# Side-chain swaps in a minibinder against an acyl carrier protein

The target is an acyl carrier protein from the Terrabacteria group: MEIENTIKKIMVAYLLPGAQADRIGLDDSLRHVHGLDSLGVVELRVQCEDLFGIRISDRDFLSENFASVRTVAALVRRLLHEAA

The starting design is a minibinder of 94 residues: GPLFDEEDFELHLGLALLRPVNAPERRRRLVERYLRMAEFFGEDPAAVLEKKEARFLERARDAPPRFRRRIRRAFRLLAEASAEVQAEARRARR

Here is the predicted structure of the unmutated complex.
Amino acid sequence: MEIENTIKKIMVAYLLPGAQADRIGLDDSLRHVHGLDSLGVVELRVQCEDLFGIRISDRDFLSENFASVRTVAALVRRLLHEAA
Amino acid sequence: GPLFDEEDFELHLGLALLRPVNAPERRRRLVERYLRMAEFFGEDPAAVLEKKEARFLERARDAPPRFRRRIRRAFRLLAEASAEVQAEARRARR
């Protein structure tokens, strides 16, 4: 859950003003439940690259990979394993 | 902690989105990514940039003037690059 908790912290700090991290469900649609817009997805990618030390290629920059905290965390875990 | 602590502050982390803006190649790639996602979401690209700039400026309202100038410059460069990429896309479809 450390990766998921970090993603939620990014979201409340920059993407979802007024939100609380413990109220973001892992499977919540980031777009439809939390109102994440296109630049917000780009921002989430950048912050994930910086904080997790990974590179998210354009091939991986897909709306389905950024649909929820769970799918972003799965992407991050996959990329961390590939970098190892 | 204080708003101006560059190491730990949300403003510094928020400016990480804008870090690629300083290099023309990286700025263009950032713009292409956001335009692709805006098209997918059915959003108006200019409106998204305006809203984000307003939020960055609000968070920086108590910051030294250099941070506000950096934010405004970054979004001006993004808007210019966004317009250029969109114009190129229109020409390519002809």

The site centres on a target helix that begins just after D37, carries S38, the nonpolar L39, V41 and V42, and continues through the charged E43 and R45. Target Y14 and P17 form one flank, and target D58, F61 and S63 the other. The binder meets this surface with its second, third and fourth helices and adjoining loops.

All structures and outcomes described here are computed predictions, untested by experiment. Each design makes one swap in the incumbent, the best binder up to that point, and is compared with it.

## The third and fourth helices

The swap V48L enlarges a residue of the binder's fourth helix that only grazes target D37, S38 and L39. The predicted call on V48L is worse binding. The variant cannot be placed on the target with confidence, which may mean that there is little room for a longer side chain here.

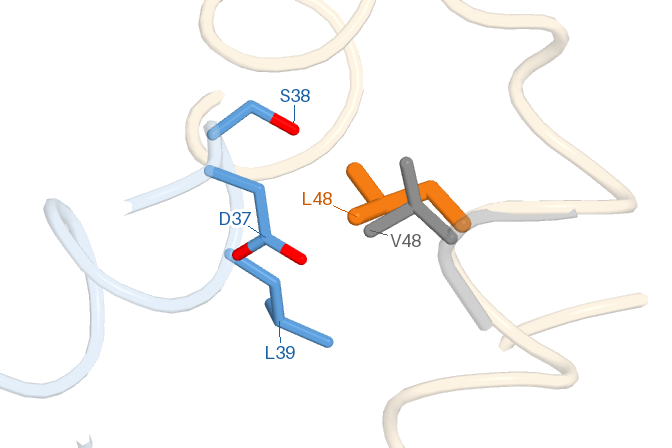
V48L laid onto the incumbent's pose, with the old side chain in gray, the new one in orange and target D37, S38 and L39 in blue. Here and below, any dashes link polar atoms that lie close in one sampled model; the text goes by what most predictions agree on, which may be fewer bonds.

In the third helix, F40E puts a carboxylate in place of a ring that rests against target S63. The predicted affinity of this variant, set against the incumbent, comes out far ahead. Binder E40 forms a hydrogen bond to S63, and elsewhere binder L15 and A16 gain contact with target D50 and E43, respectively. A hydrogen-bond acceptor plausibly suits the serine hydroxyl better than a nonpolar ring does. F40E is carried forward.

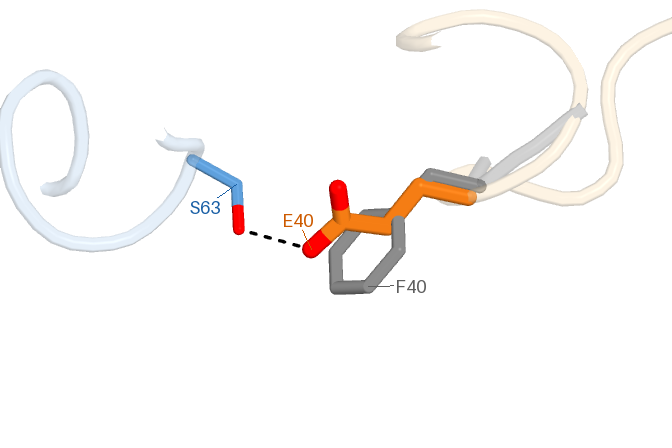
F40E beside target S63.

L49V shortens a fourth-helix residue that has only marginal contact with target L39. The swap gives a much worse binder in the prediction. Valine still skims L39, but the new contacts of binder L15 and A16 disappear, as does the salt bridge from binder K52 to target E43. The leucine may therefore serve to hold the binder's helices in position.

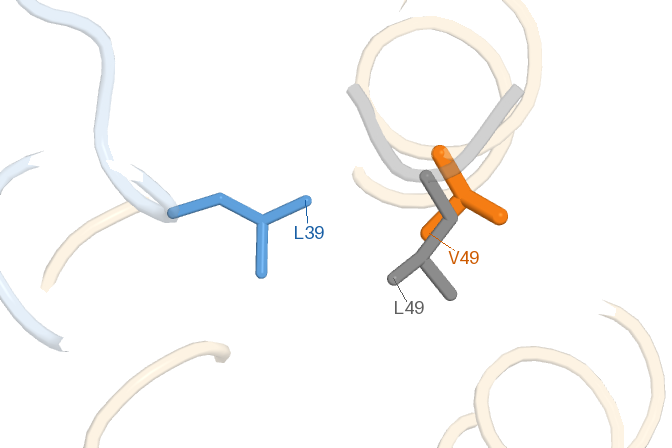
L49V beside target L39.

R33W replaces a third-helix arginine that lies against target R45 and F61 and forms a salt bridge with target D58, while sitting close to the like charge of R45. As far as modelled binding goes, R33W is neutral. Tryptophan keeps the packing, adds target V42 and hydrogen-bonds to D58. Binder L49 also gains contact with target L39, whereas binder L15 leaves target D50. Gains and losses appear to cancel, and the incumbent stands.

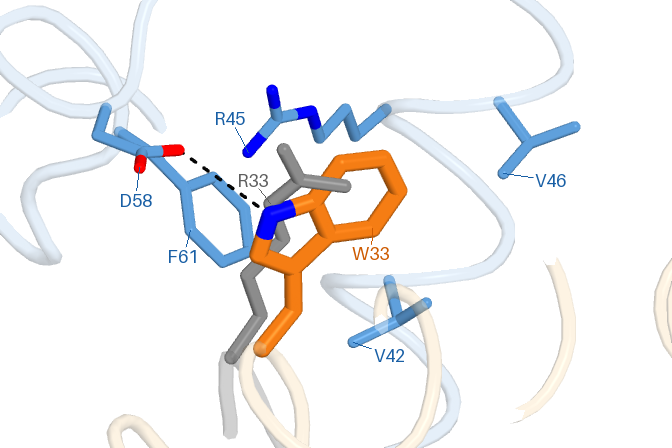
R33W among target V42, R45, V46, D58 and F61.

R33K exchanges the same arginine, with its contacts to target R45, D58 and F61, for another positive residue. With R33K applied, binding is expected to be greatly reduced. No reliable bound arrangement emerges. Since uncharged tryptophan is tolerated, positive charge alone does not seem to be what this position supplies.

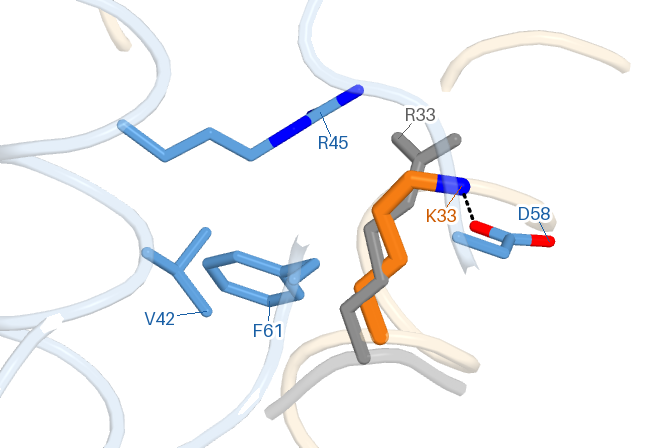
R33K with target V42, R45, D58 and F61.

## The loops and nearby helical positions

E43K reverses the charge of a binder loop residue that touches target D37 and hydrogen-bonds to both the backbone and side chain of target S38. The swap sharply weakens predicted affinity, and the position of the binder becomes uncertain. The first turn of a helix exposes backbone NH groups that a carboxylate can cap, a role that glutamate probably plays here and lysine cannot.

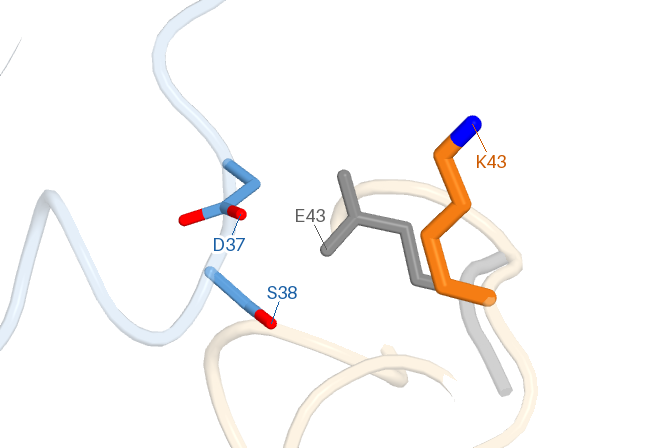
E43K laid onto the incumbent's pose, beside target D37 and S38.

R33E reverses the charge of the binder arginine lying among target R45, D58 and F61. The computed call is no appreciable difference, so arginine stays. Glutamate retains contact with F61 and forms a salt bridge with R45, but now meets a like charge in D58. With both signs nearby, it apparently trades one attraction and one repulsion for another pair. These contacts leave the poor showing of lysine unexplained.

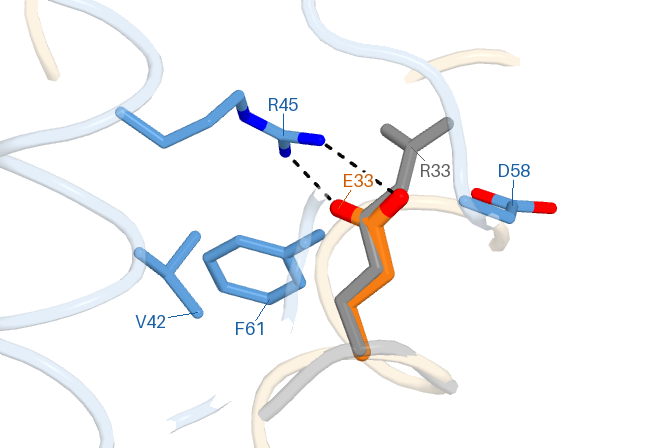
R33E among target V42, R45, D58 and F61.

L49F puts an aromatic ring where the binder's leucine just brushes target L39. In modelled affinity, the variant comes out far behind the incumbent. It yields no dependable complex. Both a smaller and a larger nonpolar residue fare badly, suggesting that the particular shape of leucine matters, perhaps for packing within the binder.

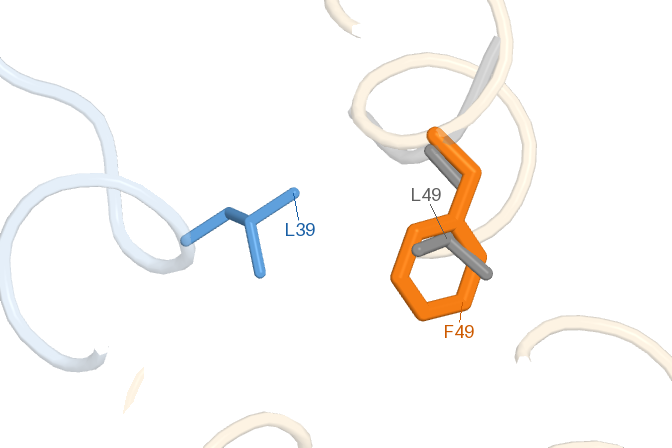
L49F beside target L39.

H12A removes a ring, in a binder loop, that leans on target Y14. The result is predicted to be a worse binder. Alanine scarcely reaches Y14, and binder L15 and A16 lose their contacts with target D50 and E43. The histidine may help to seat the adjoining second helix.

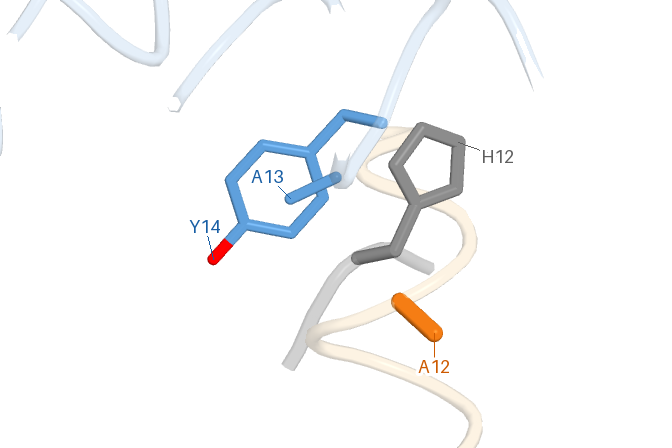
H12A near target A13 and Y14, with the incumbent laid onto the new pose.

## Around target S63, L39 and E43

E40H replaces the binder glutamate that hydrogen-bonds to target S63. For predicted binding, the swap is detrimental. Histidine keeps a hydrogen bond to S63 and also packs against it, yet binder R36 loses its hydrogen bond to the backbone of target F61, and binder L15 parts from target D50. The advantage of glutamate over both rings tried here thus seems to involve charge or shape as well as the bond to serine.

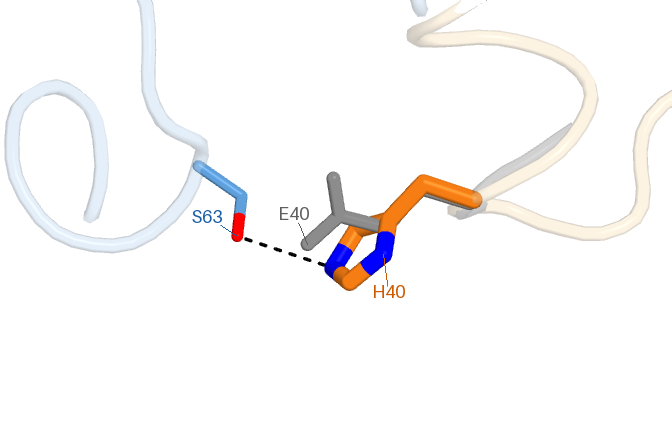
E40H beside target S63.

K52I alters a fourth-helix lysine that lies along target L39 and E43 and forms a salt bridge with the latter. With K52I applied, computed binding falls steeply, and no well-defined placement remains. Lysine probably suits this spot because it offers a nonpolar stem to the leucine and a charged tip to the glutamate, whereas isoleucine offers only nonpolar surface.

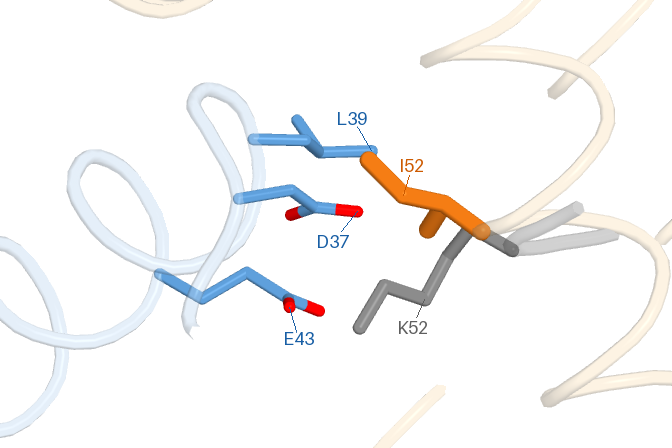
K52I laid onto the incumbent's pose, with target D37, L39 and E43.

Y34F removes the hydroxyl from a third-helix ring that sits against target L39. This improves predicted affinity for the target. Phenylalanine keeps the L39 contact and adds target S38, perhaps because the ring settles more easily without a polar group to accommodate. Y34F joins F40E in the incumbent.

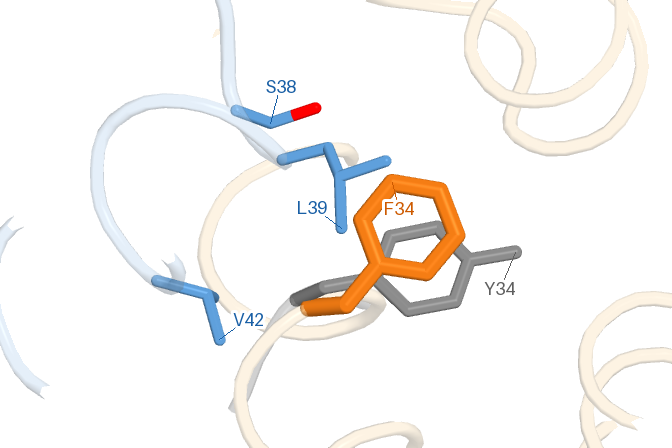
Y34F with target S38, L39 and V42.

A16T enlarges a second-helix alanine that touches target E43. The prediction calls it about even, and the swap is not kept. Threonine touches the same residue and gains no hydrogen bond to the target, so its extra atoms appear to add little.

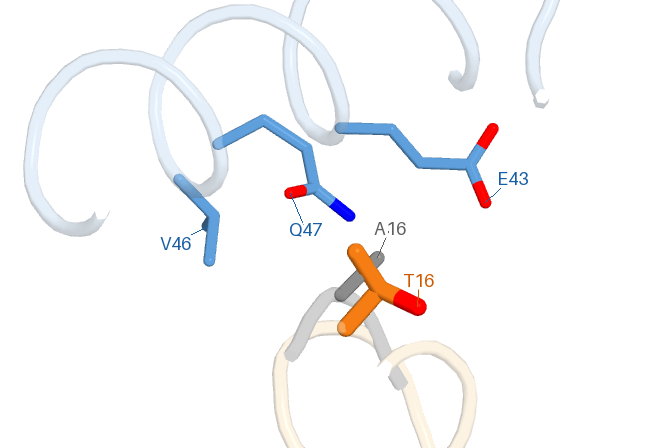
A16T near target E43, V46 and Q47.

## The start of the central target helix

F41D changes a third-helix residue that packs against target R31, D37, S38 and V41 and hydrogen-bonds to R31 through its own backbone. Set against the incumbent, the variant's expected affinity comes out far behind. The complex is no longer predicted with confidence. Aspartate gives up a broad packing surface and would bring negative charge near target D37, and either could account for the loss.

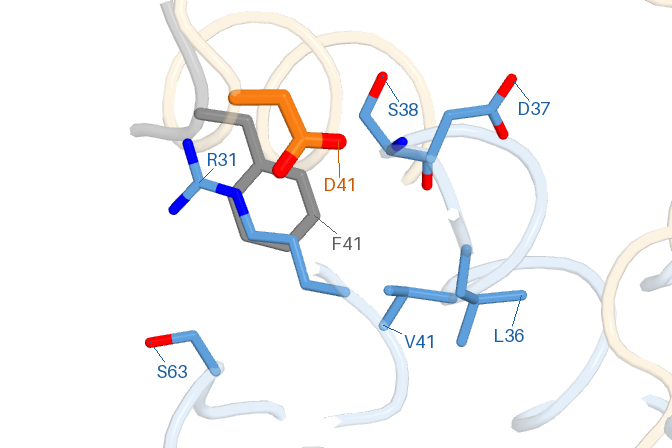
F41D laid onto the incumbent's pose, among target R31, L36, D37, S38, V41 and S63.

E43D shortens the binder loop glutamate that touches target D37 and bonds to target S38. Modelled binding shows essentially no change, and glutamate stays. Aspartate loses the packing against D37 but preserves the hydrogen bonds to the backbone and side chain of S38. Taken with E43K, this suggests that the carboxylate matters more than the length of its stem.

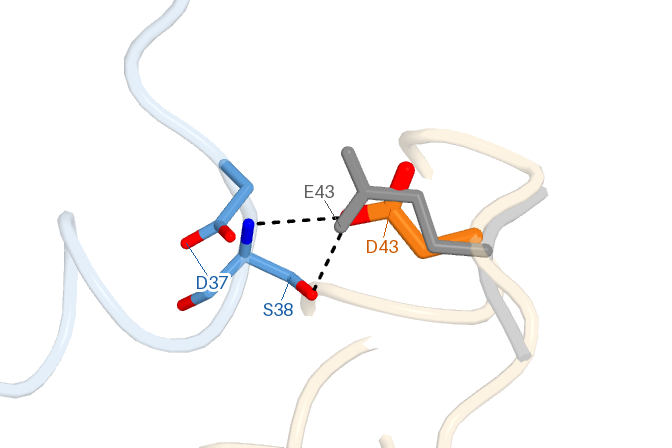
E43D beside target D37 and S38.

F34V substitutes a small branched side chain for the binder ring that covers target S38 and L39. As far as predicted binding goes, it is strongly detrimental. The variant finds no convincing position on the target. Valine probably cannot fill the space that tyrosine and phenylalanine occupy, and it is also a relatively poor helix former.

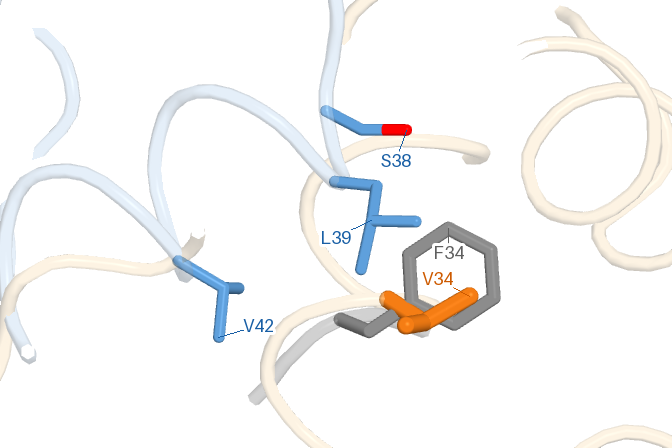
F34V laid onto the incumbent's pose, with target S38, L39 and V42.

V48Q puts a longer, polar residue in place of a binder valine that now rests on target L39. With V48Q applied, binding is predicted to be reduced. Glutamine contacts target D37 instead of L39, while binder E43 gains packing against target S38. As leucine also fares worse here, a compact side chain seems to fit best.

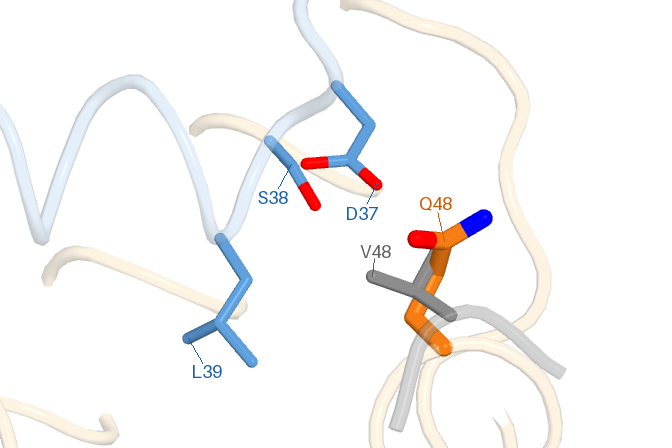
V48Q with target D37, S38 and L39.

## The second helix and the target Y14 flank

L13P changes a leucine at the beginning of the binder's second helix, which touches target Y14 in the starting design but has no consistent target partner in the incumbent. The swap improves computed affinity and is kept. The backbone of binder P13 hydrogen-bonds to target Q47, binder F56 comes against target E43, and binder R59 bonds to the backbone of target Y14. Proline is often tolerated in the first turn of a helix, and its rigidity may favor an arrangement that allows these contacts.

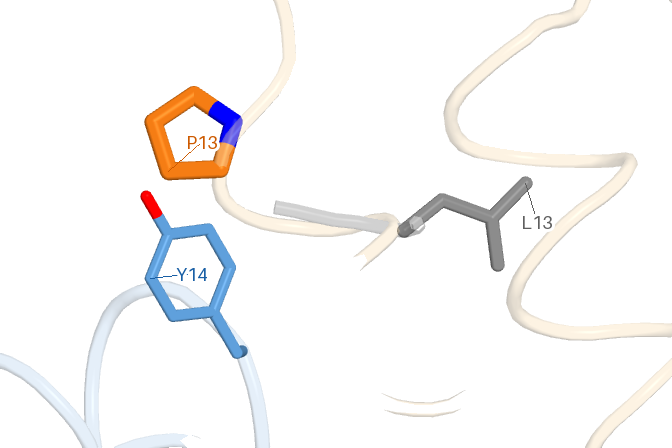
L13P near target Y14, with the previous incumbent laid onto the new pose.

## What the target asks of a binder

The best design overall carries L13P+Y34F+F40E and is predicted to bind far better than the start: GPLFDEEDFELHPGLALLRPVNAPERRRRLVERFLRMAEEFGEDPAAVLEKKEARFLERARDAPPRFRRRIRRAFRLLAEASAEVQAEARRARR

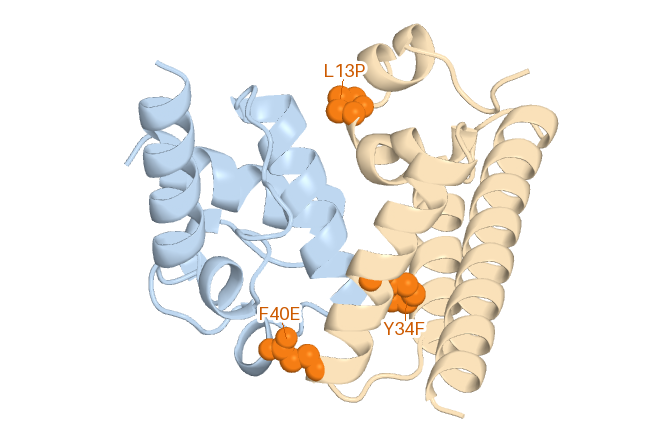
The whole final complex, with the target in pale blue, the binder in pale orange and the side chains of L13P+Y34F+F40E as orange spheres.

The predictions favor an aromatic core over the start of the central target helix, with binder F34 on target S38 and L39, and binder F41 on target R31, D37, S38 and V41. Beside it they favor compact V48 and leucine at binder position 49. Binder L17 and M37 add further packing, although no swap tests them.

Around this core, the preferred polar groups match their partners: a carboxylate of either length at binder 43 for target S38, glutamate at binder 40 for target S63, and lysine at binder 52 for target L39 and E43. On the flank, the binder does best with H12 followed by P13. Binder position 16 accepts alanine or threonine, and position 33 accepts arginine, tryptophan or glutamate.

The binder changes that the predictions argue against are loss of a ring at 12, 34 or 41, a ring at 40, a longer side chain at 48, a change of size at 49, isoleucine at 52, and lysine at 33 or 43.